# Side-chain replacements in a minibinder against a Bacteroidota sigma-70 factor

A phenylalanine near the C-terminus of the target, an RNA polymerase sigma-70 factor from Bacteroidota, lay at the heart of the site, where two helices of a 64-residue minibinder converged on it. Every structure and verdict here reflects how a predictive model saw the interface, and none came from an experiment.

Target sequence, possibly a single domain: MNTHNDNDLLTRLKQSDEEAFETIFNTYYASLCLFGSQFLGDDAKAEEITQDLFVNLWSKRDSLHIDRSLRSYLFHAVKNQCLNWIQHTKVREKHAENVKERFNREWNESDYFLEVGLSEKIAASIESLPEKRREIFKLSREQGLKYQEIADQLGLSVKTVETHMGLALKQLREQLRDYKDYFIGLVIFRNI

Starting binder: MEDMSEEERFLYEMLKILIKALKNPGFSPKMRKFLEKALKEVEQLIQIFLPKDRREEIMKFARQ

Here is the predicted structure of the unmutated complex.
């Protein structure tokens, strides 16, 4: 599967490319809905807000001014519509202010820059492990073997297995260090 | 679950949110498909970062 480029999609969108619009929708719809639903406590309303966002994105495509990534733009738009809905509909003044304050305090715009899907990044990271280290890692994580069992099976010392696992985890943590960005809509909920 | 690292707590909270969202009849079938993909991704991260015993413990608590 080819990796898409958000800047290319945005340029094509401004040229009324319906395939670019569909790609943007399929890429971001679920994340935006989940993000909105964490705020609203109302899944159907979150989908409604998100659908309205995409209708507006298409209708205003010619005049879009996006200084940052498309992802950042979309999450800001959902944030704003959720805050407007909370302010004007069912929450008391105090409740509305608490939600807005928490949302503004905990959200950072720099967290939105992701170019590939998480599943693809996970697979690539595991494949990037050196062959022996990858074998040991998979025996531990996929087959559930204890380190002594891996050592016995591969003819290694337990200390050697421990070293390979430590290095594997270090490499995977570095390569996947931004994984939390894939779940940005849920981060605010974690702090409740 | 009182001795969770910051990483474990993050993954545990994401797991709980996704499991709860998938039980909710309010989302469309398309949204449910995306949530299932996200749940699988969280489970893959848990498998990578946590040994089997710890992974099973977290899954058990998240599904309660």
């Amino acid at each position: 599967m080819n990796t898409h480029n958000d800047n290319d999609l945005l340029t094509r969108l401004k040229q009324s490319d319906e395939e670019a619009f569909e790609t943007i929708f399929n890429t971001y719809y679920a994340s935006l809905c989940l993000f909105g639903s964490q705020f609203l406590g109302d899944d159907a309303k979150a989908e409604e807000i998100t659908q309205d966002l995409f209708v507006n994105l298409w209708s205003k495509r010619d005049s879009l001014h996006i200084d940052r990534s498309l992802r950042s733009y979309l999450f800001h738009a959902v944030k704003n519509q959720c805050l407007n809905w909370i302010q004007h509909t069912k929450v008391r003044e105090k409740h509305a202010e608490n939600v807005k304050e928490r949302f503004n305090r905990e959200w950072n715009e720099s967290d939105y820059f992701l170019e590939v899907g998480l599943s693809e990044k996970i697979a690539a990271s595991i494949e990037s492990l050196p062959e022996k280290r990858r074998e040991i890692f998979k025996l531990s994580r996929e087959q559930g073997l204890k380190y002594q069992e891996i050592a016995d099976q591969l003819g290694l010392s337990v200390k050697t297995v421990e070293t390979h696992m430590g290095l594997a985890l270090k490499q995977l943590r570095e390569q996947l260090r931004d994984y939390k960005d894939y779940f940005i809509g849920l981060v605010i909920f974690r702090n409740i | 679950m009182e001795d969770m690292s910051e990483e474990e707590r993050f993954l545990y909270e994401m797991l709980k949110i996704l499991i709860k969202a998938l039980k909710n009849p309010g989302f469309s079938p398309k949204m449910r498909k995306f949530l299932e993909k996200a749940l699988k991704e969280v489970e893959q991260l848990i498998q990578i970062f946590l040994p089997k015993d710890r992974r099973e413990e977290i899954m058990k608590f998240a599904r309660q």

That residue was Phe183. It met Phe10 and Met14 from binder helix 1, and Val42 and Leu45 from helix 2. Elsewhere, target Arg173 paired with binder Glu7, and target Arg141 hydrogen-bonded to the backbone of helix 2. Each step was compared with the parent sequence, meaning the best design up to that point.

## Step 1: p.Ala38Thr

The replacement p.Ala38Thr was predicted to be neutral. In helix 2, alanine had only grazed target Phe183, whereas the larger threonine rested against it. The added contact brought no evident gain, and Ala38 stayed.

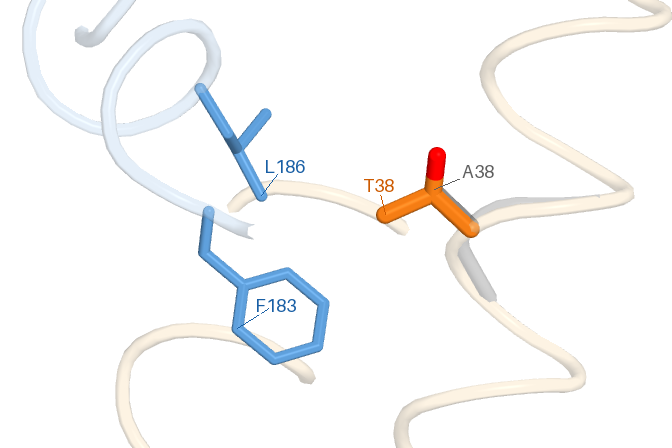
The p.Ala38Thr site beside target Phe183 and Leu186, overlaid with the old side chain gray, the new one orange and target residues blue. Here and below, any dashes link polar atoms that lie close in one sampled model; the discussion ignores those that don't recur across predictions.

## Step 2: p.Ser5Asn

With p.Ser5Asn, the design scored above the parent sequence and replaced it. Neither side chain at this loop position held a steady target contact, but the pose shifted. Binder Phe10 exchanged target Val187 for Ile184, binder Ile17 and Met31 reached target Val187 and Arg190 respectively, and binder Phe27 left target Asp43 and Glu47. The contacts did not reveal why asparagine had this effect.

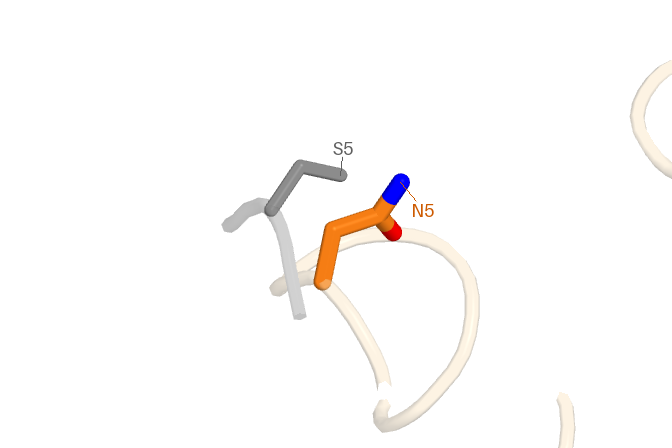
The p.Ser5Asn site, with no target residue near enough to draw.

## Step 3: p.Glu6Gln

Predicted binding was essentially unchanged by p.Glu6Gln, which was not kept. The helix 1 glutamate had brushed target Lys180, while glutamine found no lasting partner, and binder Arg55 lost its hydrogen bond to the backbone of target Arg141. Neither interaction appeared important.

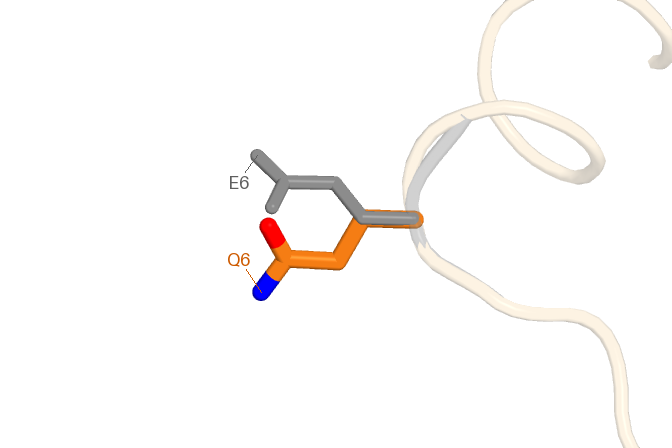
An overlay for p.Glu6Gln, with no target residue within drawing range.

## Step 4: p.Leu18Trp

The replacement p.Leu18Trp was predicted to be strongly deleterious and was discarded. Leucine in helix 1 had lightly touched target Leu186 and Ile192; tryptophan pressed against target Leu34, Phe183 and Leu186. The binder moved, its Phe27 and Ser28 gaining contacts while its Ile17, Met31 and Phe34 lost theirs with target Ile192, Arg190 and Leu186. The bulky indole may have fitted only by displacing its neighbors.

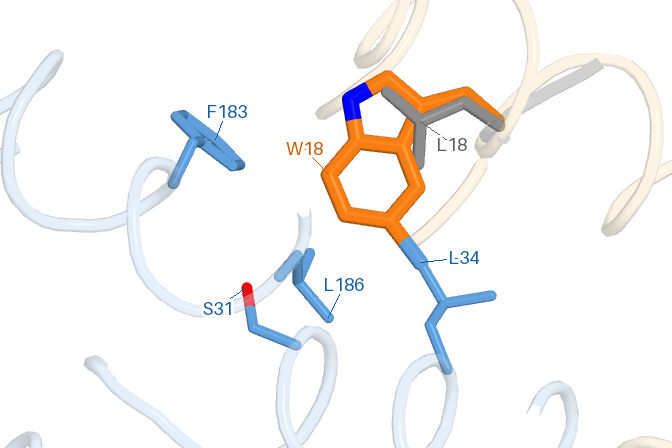
An overlay for p.Leu18Trp among target Ser31, Leu34, Phe183 and Leu186.

## Step 5: p.Phe10Ile/p.Glu41Lys/p.Lys52Gln

The combination p.Phe10Ile/p.Glu41Lys/p.Lys52Gln scored far below the parent sequence and was dropped. Previously, binder Phe10 had nestled among target Tyr179, Lys180, Phe183 and Ile184, binder Glu41 against target Leu118 and Ser119, and binder Lys52 against target Gly144. The variant could not be placed reliably, so the lost ring, the reversed charge and the removed charge all remained possible causes.

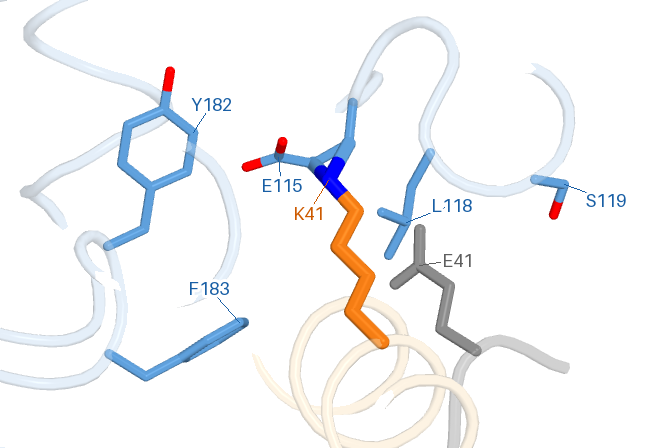
The p.Glu41Lys site with target Glu115, Leu118, Ser119, Tyr182 and Phe183.

## Step 6: p.Glu7Leu

Predicted binding was much weaker with p.Glu7Leu, so Glu7 stayed. This helix 1 glutamate had formed a salt bridge with target Arg173, whereas uncharged leucine leaned on target Lys180. The pose changed, and among other losses binder Leu11 left target Tyr179. The charge pair probably helped hold helix 1 in place.

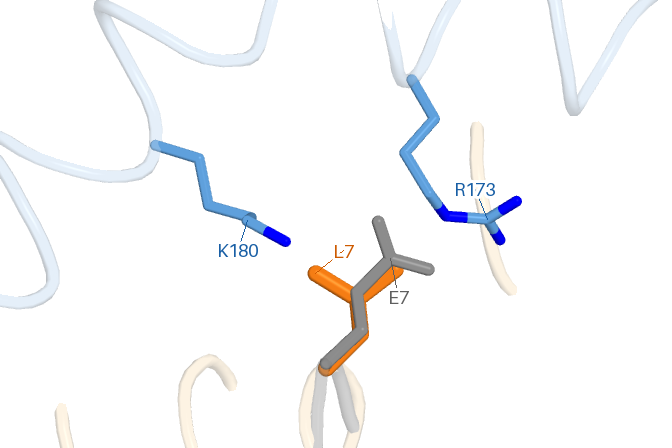
An overlay for p.Glu7Leu near target Arg173 and Lys180.

## Step 7: p.Leu11Val

The replacement p.Leu11Val was predicted to impair binding severely and was rejected. Leucine had reached from helix 1 to target Tyr179, but valine made no steady contact. As the binder shifted, its Leu45 traded target Phe183 for Leu118. Although still hydrophobic, valine was probably too short to reach the tyrosine.

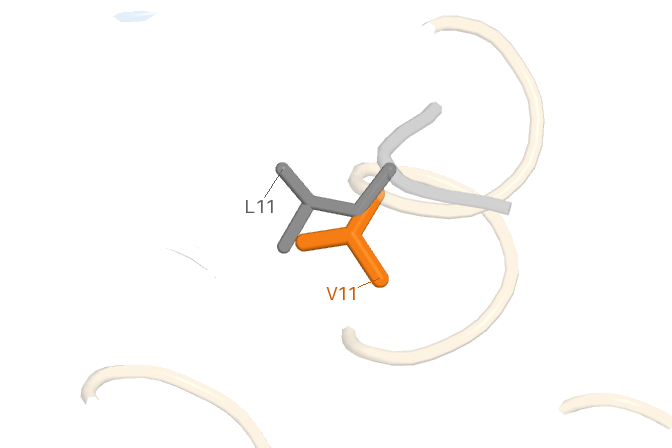
An overlay for p.Leu11Val, with no target residue close enough to show.

## Step 8: p.Ile48Val

The replacement p.Ile48Val was predicted to improve binding and entered the parent sequence. Near the end of helix 2, isoleucine had contacted target Ile122, Ile126, Phe137 and Leu172. Valine kept Phe137, Leu172 and the backbone hydrogen bond to target Arg141. Next door, binder Phe49 gained its own backbone bond to Arg141 and a contact with target Tyr179. The smaller side chain may have let the helix end settle closer.

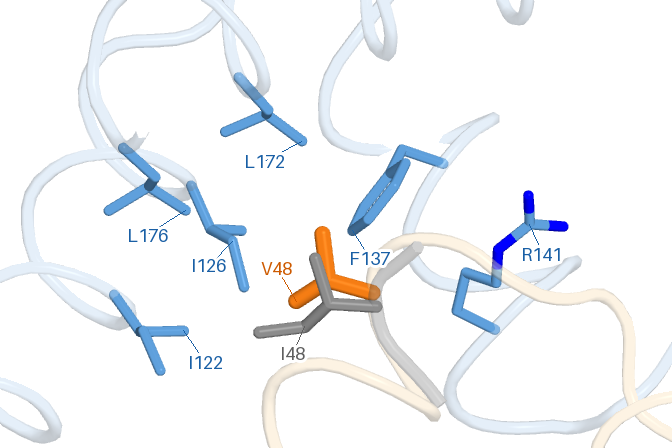
The p.Ile48Val site among target Ile122, Ile126, Phe137, Arg141, Leu172 and Leu176.

## Step 9: p.Leu18Phe/p.Phe27Asn/p.Ala38Gln

With p.Leu18Phe/p.Phe27Asn/p.Ala38Gln, predicted binding was stronger, and all three were carried forward. The old residues had made only glancing contacts. Now binder Phe18 lay against target Phe183 and Ile192, and binder Gln38 against target Leu186. Asn27 in the binder's loop had no steady partner, and binder Ile17 loosened from Ile192.

Fuller coverage of this hydrophobic patch plausibly helped, with phenylalanine fitting where the larger tryptophan had not, but no single replacement could be credited.

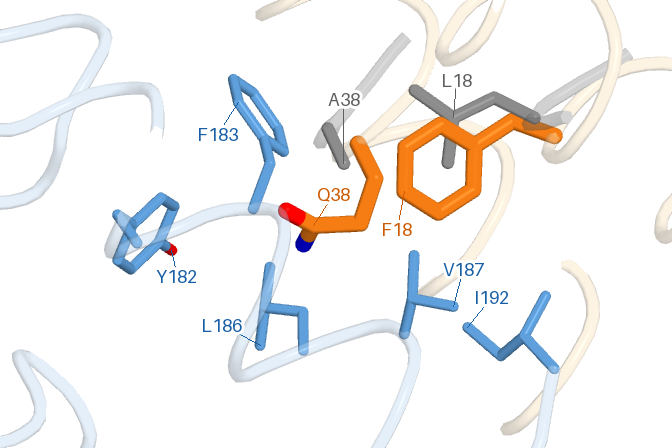
The p.Leu18Phe/p.Ala38Gln sites with target Tyr182, Phe183, Leu186, Val187 and Ile192.

## Step 10: p.Phe10Asp/p.Ile17Leu/p.Leu50Asp

Together, p.Phe10Asp/p.Ile17Leu/p.Leu50Asp were predicted to be very harmful, and none was retained. Binder Asp10 formed a salt bridge with target Lys180 but gave up the ring's contacts with target Tyr179, Phe183 and Ile184. In the altered pose, binder Leu17 met target Leu186 and Phe189, where isoleucine had skimmed Val187 and Ile192. Binder loop residue 50 kept its backbone bond to target Arg141. Putting a charge on a largely nonpolar surface at position 10 was a likely cause, though it was not tested alone.

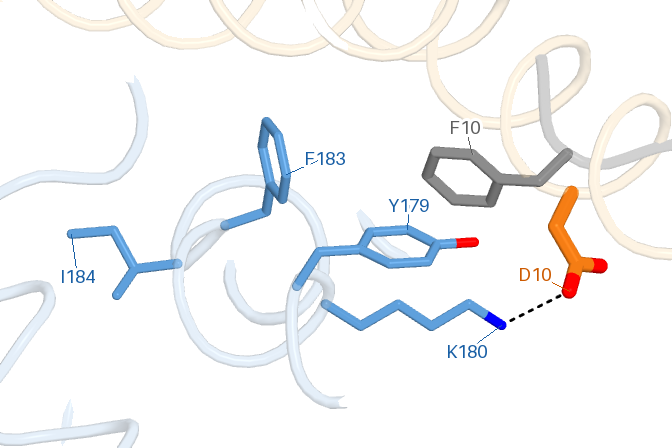
The p.Phe10Asp site with target Tyr179, Lys180, Phe183 and Ile184.

## Step 11: p.Glu13Val

The p.Glu13Val variant scored about level with the parent sequence and was set aside. Glutamate in helix 1 had lacked a steady partner, while valine touched target Ser31 and Leu34. Contact outside the main site apparently added little.

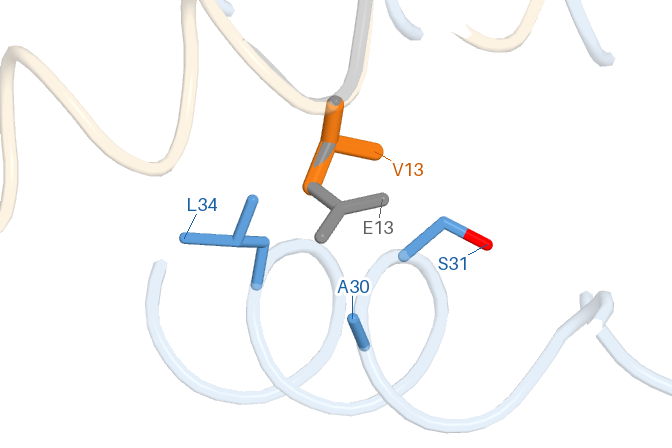
An overlay for p.Glu13Val near target Ala30, Ser31 and Leu34.

## Step 12: p.Glu7Pro

The replacement p.Glu7Pro was predicted to be deleterious and was not adopted. Proline lost the salt bridge to target Arg173 and only skimmed target Tyr179. As with leucine, the missing charge pair was the likely cost. Proline is often tolerated in a helix's first turn, which may have limited the damage.

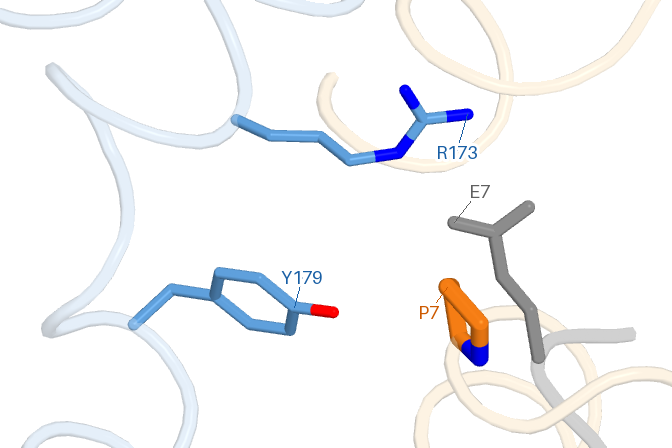
The p.Glu7Pro site beside target Arg173 and Tyr179.

## Step 13: p.Lys16Arg

The replacement p.Lys16Arg was predicted to be harmless but offered no gain, so Lys16 remained. Neither residue engaged the target steadily from this helix 1 position, and the positive charge was preserved.

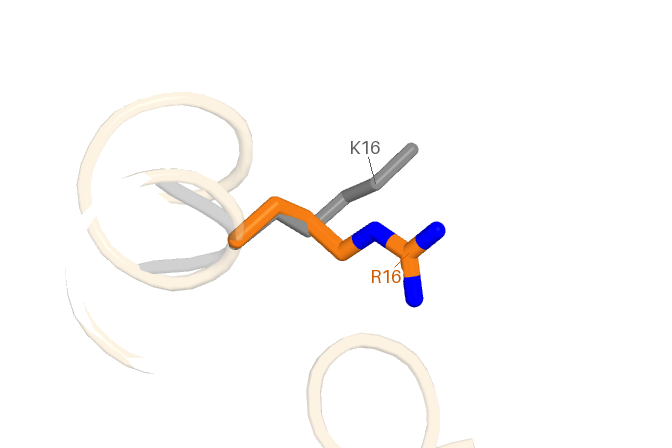
An overlay for p.Lys16Arg, with no target residue near enough to include.

## Step 14: p.Leu45Pro

With p.Leu45Pro, the design scored below the parent sequence, which stood. Proline kept leucine's contacts with target Leu118, Tyr179 and Phe183 but lost Ile122. It also lacks the backbone amide hydrogen and may have strained helix 2. New contacts from binder Glu7 to target Tyr179 and binder Glu41 to target Phe183 did not compensate.

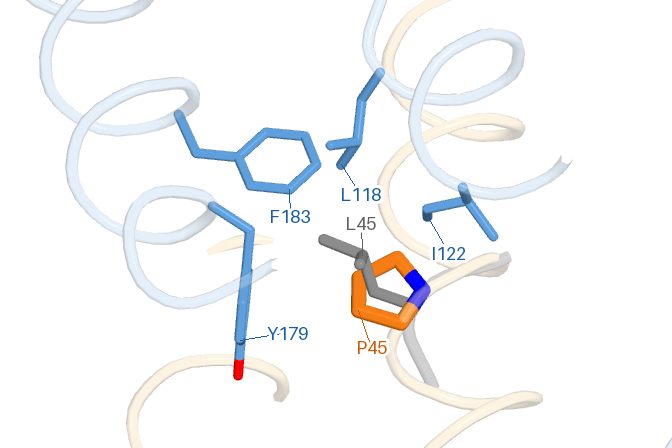
An overlay for p.Leu45Pro among target Leu118, Ile122, Tyr179 and Phe183.

## Step 15: p.Met14Leu

Predicted binding held about steady with p.Met14Leu, and Met14 was retained. Both side chains reached target Phe183 from helix 1, although binder Phe10 lost touch with that ring in the variant. A similarly sized hydrophobic residue seemed to serve equally well.

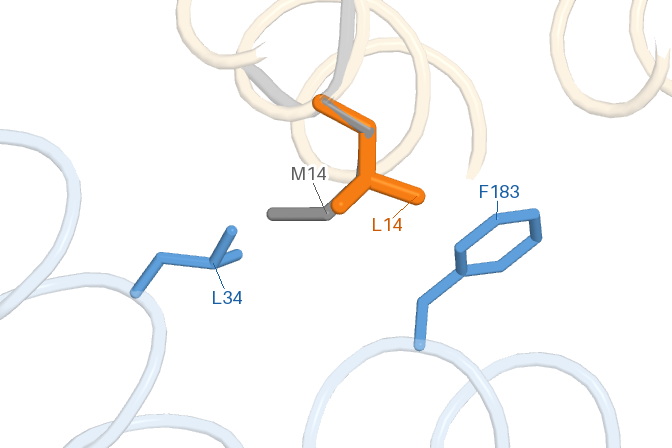
An overlay for p.Met14Leu beside target Leu34 and Phe183.

## Step 16: p.Glu41Val

The replacement p.Glu41Val was predicted to be neutral and was not kept. In helix 2, valine preserved the contact with target Leu118, lost the hydrogen bond to target Ser119 and reached target Phe183. Binder Ile17 also met target Val187. The extra nonpolar contact may have offset the lost bond.

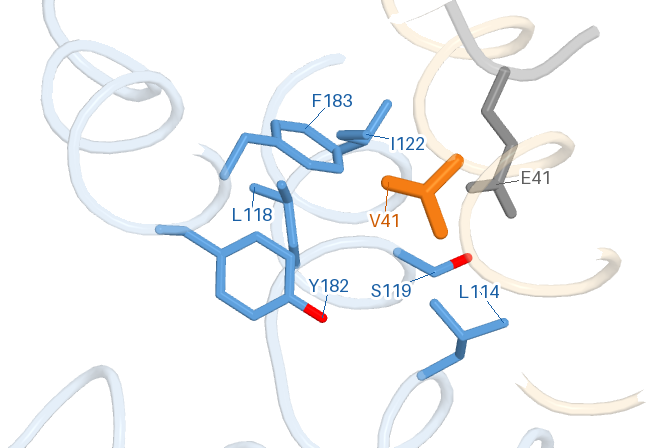
The p.Glu41Val site with target residues including Leu118, Ser119 and Phe183.

## Step 17: p.Asp53Glu

The p.Asp53Glu variant scored roughly even with the parent sequence, so Asp53 stayed. Aspartate in helix 3 had formed a salt bridge with target Lys146, which the longer glutamate did not maintain. This peripheral pair apparently mattered little.

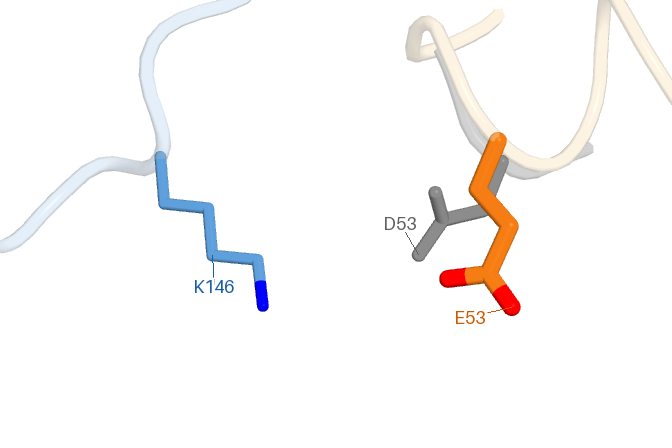
The p.Asp53Glu site beside target Lys146.

## The resulting design

The best design emerged from step 9 and carried p.Ser5Asn/p.Leu18Phe/p.Phe27Asn/p.Ala38Gln/p.Ile48Val. It scored far above the starting binder, and its interface was predicted with confidence.

Final binder: MEDMNEEERFLYEMLKIFIKALKNPGNSPKMRKFLEKQLKEVEQLIQVFLPKDRREEIMKFARQ

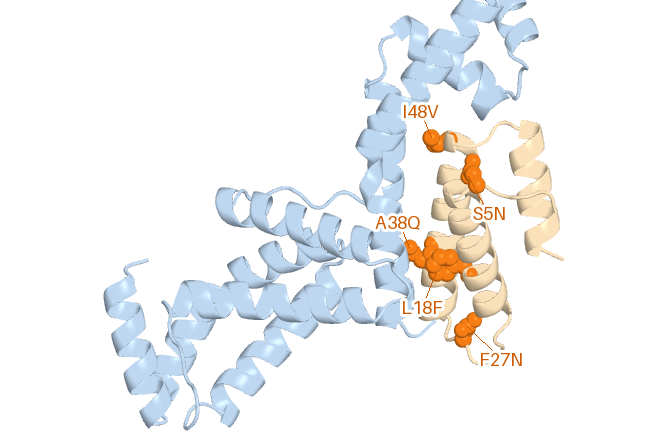
The whole final complex, with the target pale blue, the binder pale orange and side chains that differ from the start as orange spheres.

## What this target wanted from a binder

The predictions favored hydrophobic cover over target Tyr179, Phe183 and their neighbors. The binder supplied aromatic rings at 10, 18 and 49, leucines at 11 and 45, valine at 42, and methionine or leucine at 14. Binder Phe18 and Gln38 extended that cover to target Ile192 and Leu186, although their benefit was seen only together with Asn27. At binder position 48, valine was preferred to isoleucine, with the surrounding backbone hydrogen-bonded to target Arg141.

Among polar residues, the predictions favored keeping binder Glu7 opposite target Arg173, whereas the bonds made by binder Glu41 and Asp53 appeared dispensable. Asparagine at binder position 5 was preferred for reasons the contacts left open.

The predictions argued against removing the acid at binder position 7, shortening Leu11, and placing tryptophan at 18 or proline at 45. Less certainly, they also argued against giving up the ring at 10, which was only ever replaced alongside other residues.